Q: What surface of the target does this antibody cover?

A: The target is a bacterial ABM domain-containing protein. The antibody Fv covers a mostly helical surface of charged and nonpolar side chains, along with neighbouring strand and loop residues. All structures and binding effects here come from computation rather than measurement.

Q: The target sequence is MSQFTNIAFIRARSGKTEVLGQQLMSLIAPSRHEPGCLAYTIHQGRDEPNEWFIHEVWRSPEDLAAHLERPYVKAFLAQLPALMDGEIDMRAFQLIDLEPA

The starting Fv is VH: EVQLVESGAEVKKPGSSVKVSCKASGGSIRHYIHSWVRQAPGQGLEWMGRIIAILGSRRYAQKFQGRVTITADESTSTAYMELSSLRSEDTAVYYCARKNLLSIDSNKEYWGQGTTVTVSS VL: QSALTQPASVSGSLGQSVTISCTGTSSDVRGYSVVSWYQQHPGKAPNLMIYDTNRPSGVSNRFSGSKSGNTASLTISGLQAEDEADYYCSSLGSNNVYVFGGGTKLTVL

Here is the predicted structure of the unmutated complex.
């Protein structure tokens, strides 16, 4: 599998929506600077603003595995119990697209 | 809490293979890194490889490329390590270890009791 | 041979501090490596003490980790008898491959 798409859903704890959003945004720049990162964006629910997800595309699943072990990512994960309701819902996807023109 | 139980000790002849199992006491294993580390008598720790089931990702130490296969079975919460073409220097204690891909808490890094594999003719 | 170099042994008296070094000559040269420290008592599985420079929950605050250049260090302050064990560093490089140091035997005098 060449490209690897990951979507991670995270629900904010009551009163923590904006703080969670700030912490999620802090991941964007360092993630995009990793050599294996092809895309990294943060999304907030329009009707459910406490719902967030990360849309990330990596060169390989191994690049995502390396990303998740970075000290800055682990520091973020250590904060999540105070900010998150429930658990991260992480789902993997394969790109399906038309042939290039 | 997750407890890891490895399969029992094995005595093997050179040239054969061994498959060690590592069963977790409940919970999903899809978000875990499943690692295998061995330790020869009187020697240090040696990382062999790992699998991350949710990512479909496997990595092996160069020394073991071609001889080691690491797999996981989510339905039984069991990870496996198979080492082929055994030699006397493969005599060691084989540990499985698991850590949550989404956590750094040391209470969530679990180690099996170790499986002794003896390779002798 | 391990790619991470540790002293074979170190010693210290009860109540003193000791530092164990771990120098990575085969670590990821781009600075993405994560160095961890493990404690192993005889006949037991290893136990994670330090992840990079962070102390996991449940680990005594007498244990601390630091990094400078290509060297990581584990410092144990206020040495106690139970600290006598083997200590291993490990490195996770950008290629997602771990390697262990050769280990250091700590003797508490």
């Amino acid at each position: 599998m060449s490209q690897f798409t990951n979507i991670a859903f995270i629900r904010a704890r009551s009163g923590k929506t904006e703080v969670l959003g700030q912490q999620l945004m802090s991941l964007i720049a360092p993630s995009r600077h990793e050599p294996g990162c092809l895309a990294y964006t943060i999304h907030q629910g329009r009707d459910e603003p406490n719902e967030w997800f990360i849309h990330e595309v990596w060169r390989s699943p191994e690049d995502l595995a390396a990303h998740l072990e970075r000290p800055y990512v682990k520091a973020f994960l250590a904060q999540l119990p105070a900010l998150m309701d429930g658990e991260i819902d992480m789902r993997a996807f394969q790109l399906i697209d038309l042939e290039p023109a | 809490e997750v407890q890891l139980v490895e399969s029992g000790a094995e005595v093997k002849k050179p040239g054969s293979s061994v498959k060690v199992s590592c069963k977790a006491s409940g919970g999903s294993i899809r978000h875990y890194i499943h690692s295998w580390v061995r330790q020869a008598p009187g020697q240090g720790l040696e990382w062999m490889g790992r699998i991350i089931a949710i990512l479909g990702s496997r990595r092996y130490a160069q020394k073991f490329q071609g001889r080691v296969t690491i797999t996981a079975d989510e339905s039984t919460s069991t990870a496996y390590m198979e080492l082929s073409s055994l030699r006397s220097e493969d005599t060691a204690v084989y540990y499985c270890a698991r850590k949550n891909l989404l956590s750094i808490d040391s209470n969530k890094e679990y180690w099996g009791q170790g499986t002794t594999v003896t390779v002798s003719s | 041979q391990s790619a991470l170099t540790q002293p074979a042994s170190v010693s210290g008296s009860l109540g003193q501090s000791v530092t164990i070094s771990c120098t990575g000559t085969s670590s990821d040269v781009r600075g993405y490596s994560v160095v961890s420290w493990y404690q192993q008592h005889p006949g037991k599985a290893p136990n994670l003490m330090i992840y990079d420079t962070n102390r996991p929950s449940g680990v005594s605050n007498r244990f601390s980790g630091s990094k400078s250049g290509n060297t990581a260090s584990l410092t144990i302050s206020g040495l106690q008898a139970e600290d006598e064990a083997d200590y291993y560093c490990s490195s996770l490089g950008s290629n997602n491959v771990y390697v262990f140091g050769g280990g250091t035997k700590l003797t508490v005098l």

How are the residues labelled?

A: H: and L: mark the antibody's heavy and light chains, and target residues have no prefix. Numbering runs sequentially along each chain. Each candidate is compared with the reference, the best design so far.

Q: What do H:K99F and H:S103G do in CDR-H3?

A: Predicted affinity falls. H:K99 forms a salt bridge with E69, whereas phenylalanine finds no lasting contact. Position 103 only grazes the target as either serine or glycine. The lost charge pair is the likelier cause, though the substitutions are not separated.

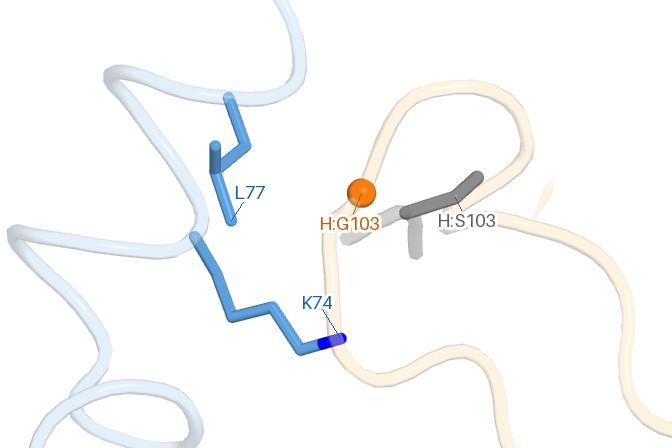
H:S103G is shown near K74 and L77, with the old side chain gray, the new one orange and target residues blue. Only one of the repeated predictions is pictured each time, with dashes for its possible hydrogen bonds; only those that persist from model to model count as bonds in the text.

Q: What about H:S57K in CDR-H2?

A: It is predicted to be strongly deleterious. Serine hydrogen-bonds to E62. Lysine might seem a natural partner for that acid, but this candidate cannot be placed reliably on the target. Poor accommodation of a long side chain is one possible reason.

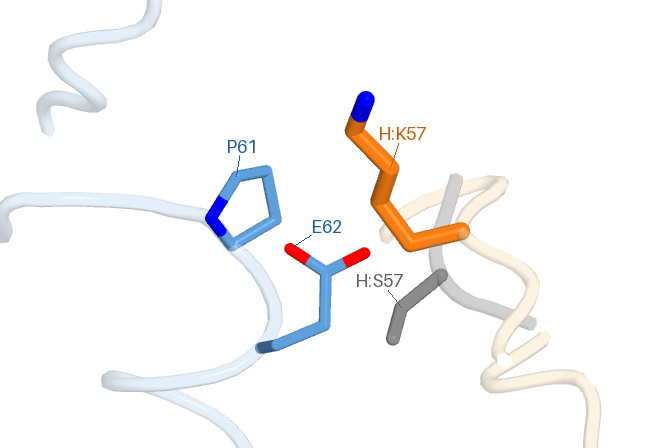
H:S57K is shown beside P61 and E62.

Q: And H:I104P in CDR-H3?

A: Predicted affinity rises, and this candidate becomes the reference. Isoleucine rests against A78, while proline meets P81. The loop may sit better without the bulky, branched side chain.

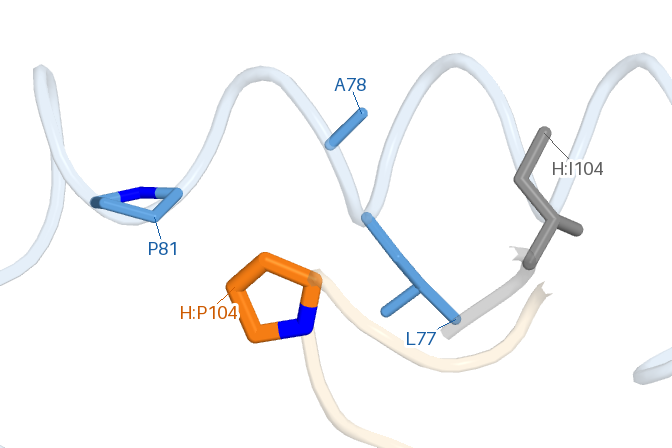
H:I104P is shown near L77, A78 and P81, with the old binder laid onto the new pose.

Q: How does H:P104E fare with L:Y32F?

A: The pair is predicted to be neutral, so H:P104 stays. Glutamate still touches P81, suggesting that proline's ring is not essential. In CDR-L1, phenylalanine loses tyrosine's hydrogen bond to the backbone of target H33 but retains the packing against E34, P35 and R70.

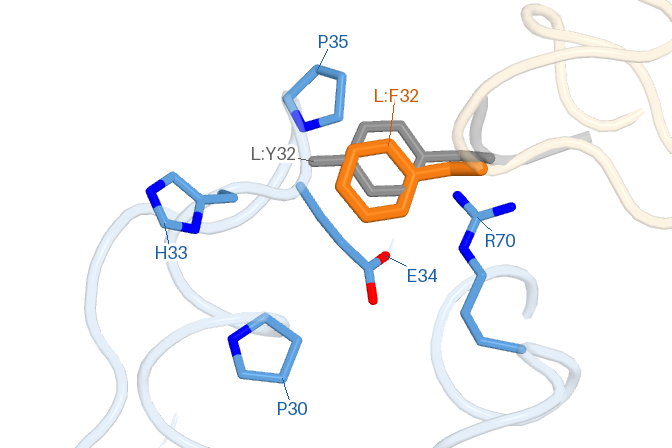
L:Y32F is shown among target residues H33, E34, P35 and R70.

Q: What happens with L:N96G in CDR-L3?

A: Predicted affinity falls. Asparagine lies against E62, and glycine has no side chain to replace that contact. The bond from L:Y32 to target H33 also disappears, so the effect may extend to the neighbouring loop.

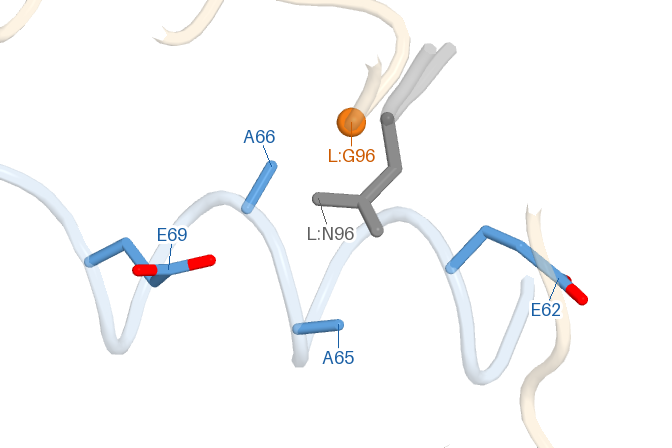
L:N96G is shown near E62, A65, A66 and E69.

Q: Does H:L55I in CDR-H2 matter?

A: Yes, it is predicted to be deleterious. Both isomers contact the nonpolar patch of F4, L64 and A65, so the contacts do not explain the difference. Branching closer to the backbone may fit less well.

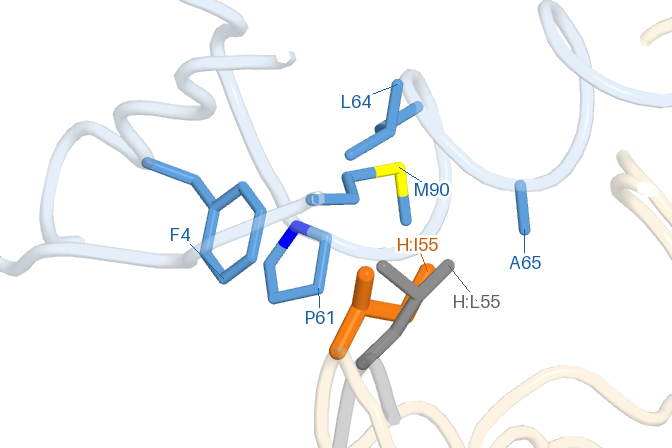
H:L55I is shown with F4, L64, A65 and M90.

Q: What if L:Y32M accompanies L:N96G?

A: Predicted affinity falls. Methionine keeps the contacts with E34 and R70 but gives up P35 and the bond to target H33. Glycine again loses E62, and since it is unfavorable alone, methionine's share is uncertain.

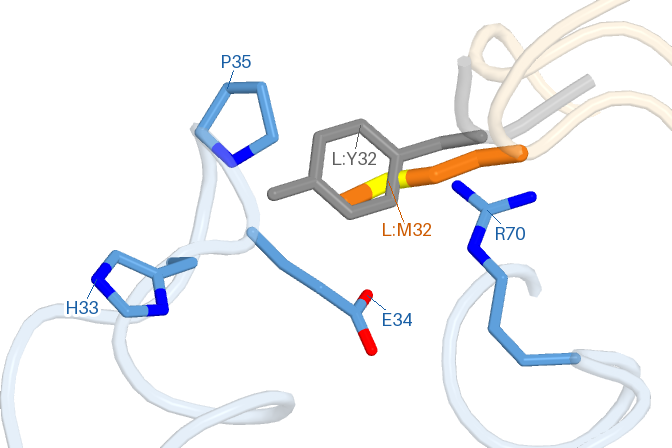
L:Y32M is shown beside target residues H33, E34, P35 and R70.

Q: How about H:S57Y with the framework substitution L:Y51W?

A: Together they are predicted to be deleterious. Each trades a hydrogen bond for packing: H:S57 loses its bond to E62, and L:Y51 its bond to the E69 backbone. The bond from L:Y98 to E69 goes too. New salt bridges, H:R50 to E69 and H:R59 to E62, apparently do not compensate.

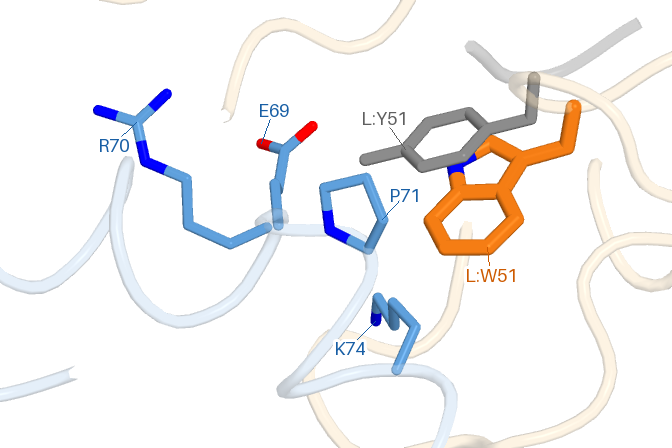
L:Y51W is shown near E69, R70, P71 and K74.

Q: And L:Y32F with L:N96D?

A: Predicted affinity is essentially unchanged. Phenylalanine again preserves the ring's packing, suggesting the hydroxyl is dispensable. Aspartate shifts from E62 to A65 and A66, and that contact may offset the cost of approaching the similarly charged E69.

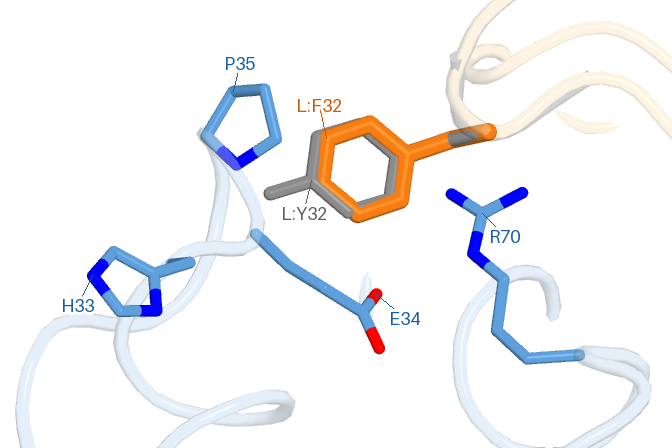
L:Y32F is shown with target residues H33, E34, P35 and R70.

Q: What comes of H:S57R with L:L92H?

A: Predicted affinity falls sharply. In the reference, H:S57 bonds to E62 and L:L92 in CDR-L3 leans on E69, but this candidate has no dependable binding geometry. The resemblance to H:S57K points to the long, positive side chain, although histidine may contribute.

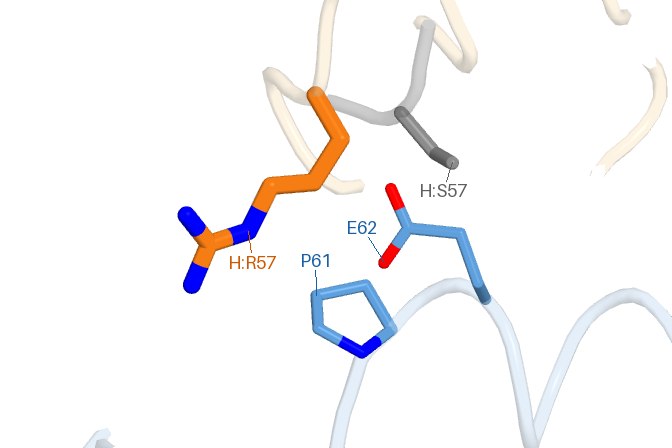
H:S57R is shown beside P61 and E62.

Q: What about H:L102Y with L:S94Y?

A: This combination is predicted to be deleterious. In CDR-H3, leucine contacts L68 and M90, while tyrosine meets I88 and M90, and H:I54 loses its hold on M90. In CDR-L3, the other tyrosine gains contacts with P35, R70 and the G36 backbone. Disturbed nonpolar packing may outweigh those gains.

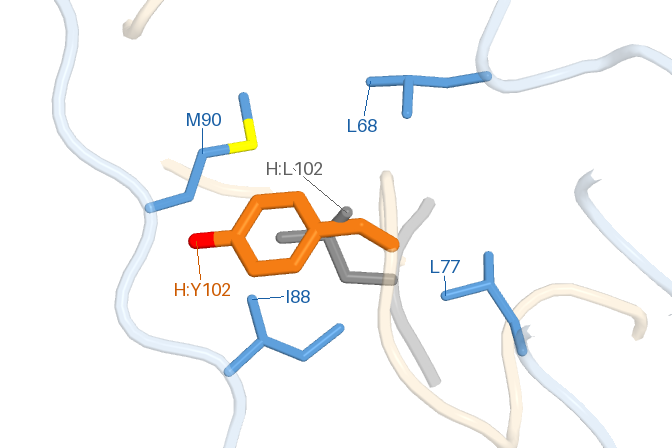
H:L102Y is shown among L68, L77, I88 and M90.

Q: How do H:N100H and L:S33I fare?

A: They are predicted to be beneficial, and both join the reference. Position 100 in CDR-H3 only brushes K74 before and after. In CDR-L1, isoleucine settles against R70, which serine scarcely reaches. L:Y51 gains a bond to E69, while L:Y32 loses contacts. Packing along arginine's hydrocarbon stem may help, but neither substitution is isolated.

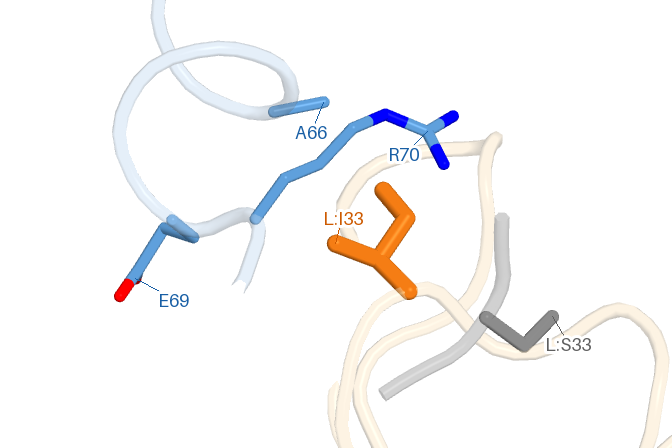
L:S33I is shown near A66, E69 and R70.

Q: What do H:R50Y and H:R59N do in CDR-H2?

A: Predicted affinity holds steady, and the reference stays. Position 50 remains marginal, and position 59 still touches E62. L:Y98 loses its bond to E69, perhaps balanced by gains that include a bond from L:N96 to D63.

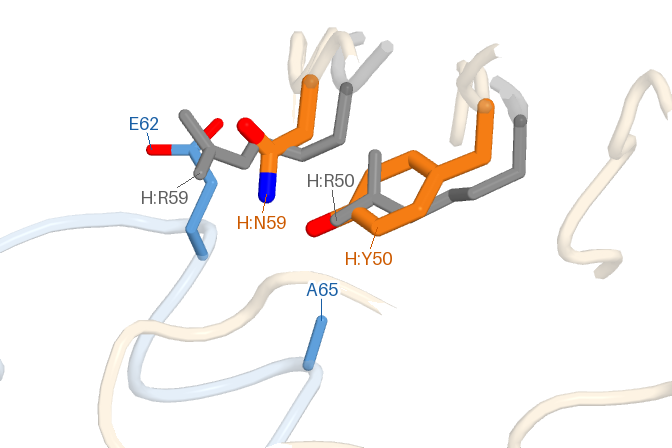
H:R59N and H:R50Y are shown beside E62 and A65.

Q: And H:S103R with H:P104G?

A: Predicted affinity rises, making this the reference. Where serine only skims L77, arginine forms a salt bridge with E87 and a backbone hydrogen bond to K74. H:H100 also gains a backbone bond to K74. Glycine gives up the P81 contact, but its flexibility may let the loop make these bonds. The credit belongs to the pair.

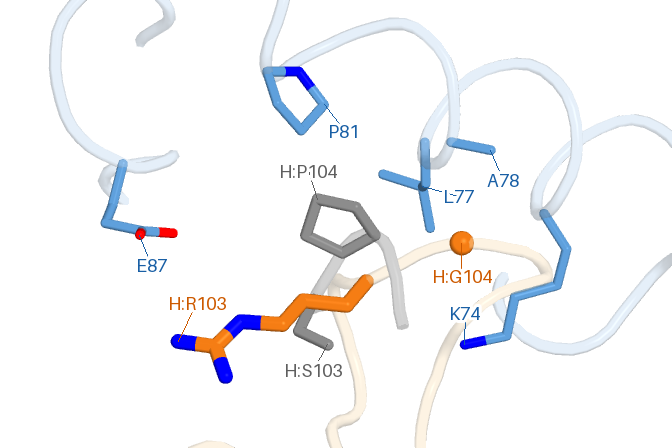
H:P104G and H:S103R are shown with K74, L77, A78, P81 and E87.

Q: What happens with H:R59P and H:L101V?

A: The pair is predicted to be deleterious. Proline loses arginine's contact with E62. In CDR-H3, leucine presses against L68 and makes a backbone bond to K74, whereas the shorter valine hardly reaches either. A new salt bridge from H:R50 to E69 appears insufficient to offset the losses.

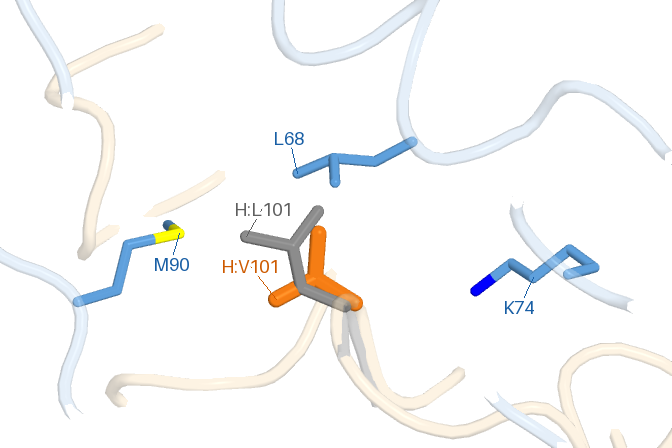
H:L101V is shown near L68, K74 and M90.

Q: What about H:L101V with L:V34Y?

A: Predicted affinity falls. Valine again loosens the L68 contact and loses the K74 bond, while tyrosine in CDR-L1 keeps P71 and adds a bond to E69. H:L101V is the shared suspect, though it never appears alone.

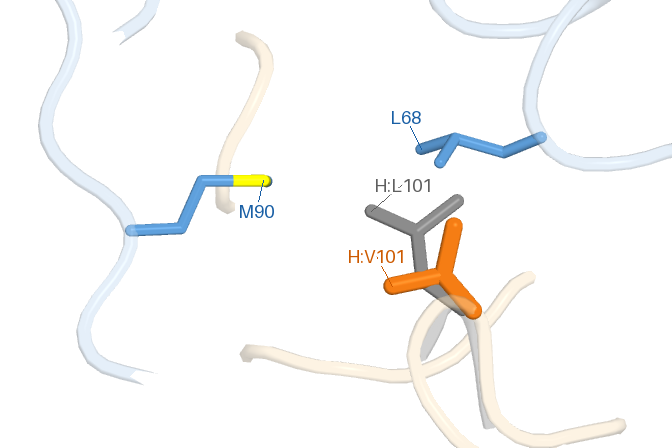
H:L101V is shown beside L68 and M90.

Q: Which design is best overall?

A: The one carrying H:N100H, H:S103R, H:I104G (by way of proline) and L:S33I. Its predicted affinity is far above the start's, and its interface is modelled with confidence.

Its sequence is VH: EVQLVESGAEVKKPGSSVKVSCKASGGSIRHYIHSWVRQAPGQGLEWMGRIIAILGSRRYAQKFQGRVTITADESTSTAYMELSSLRSEDTAVYYCARKHLLRGDSNKEYWGQGTTVTVSS VL: QSALTQPASVSGSLGQSVTISCTGTSSDVRGYIVVSWYQQHPGKAPNLMIYDTNRPSGVSNRFSGSKSGNTASLTISGLQAEDEADYYCSSLGSNNVYVFGGGTKLTVL

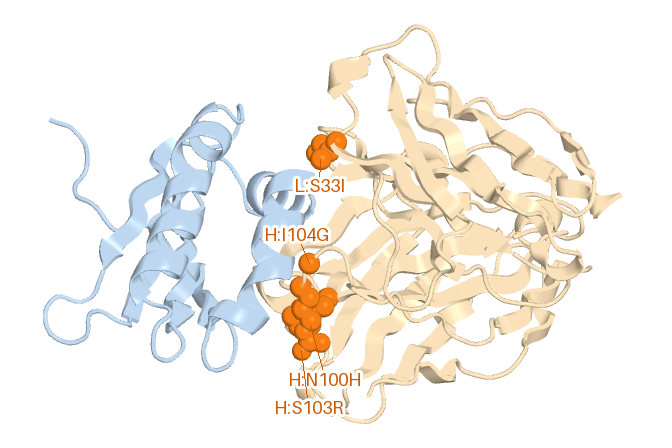
The whole final complex is shown with the target pale blue, the binder pale orange and the side chains that differ from the start as orange spheres.

Q: What does this target want from a binder?

A: The predictions favor polar partners for its acids: positive H:K99 and hydrogen-bonding L:Y51 and L:Y98 around E69, small H:S57 at E62, and H:R103, alongside H:G104, at E87. They favor leucines at H:55, H:101 and H:102 for the nonpolar surface formed by F4, A65, L68, I88 and M90. They also favor L:I33 against R70, seen only together with H:H100, and a small polar side chain at L:96.

They disfavor long, positive residues at H:57, isoleucine at H:55 and glycine at L:96. Paired substitutions further suggest avoiding a shorter side chain at H:101 and aromatic replacements at H:57, H:99 or H:102.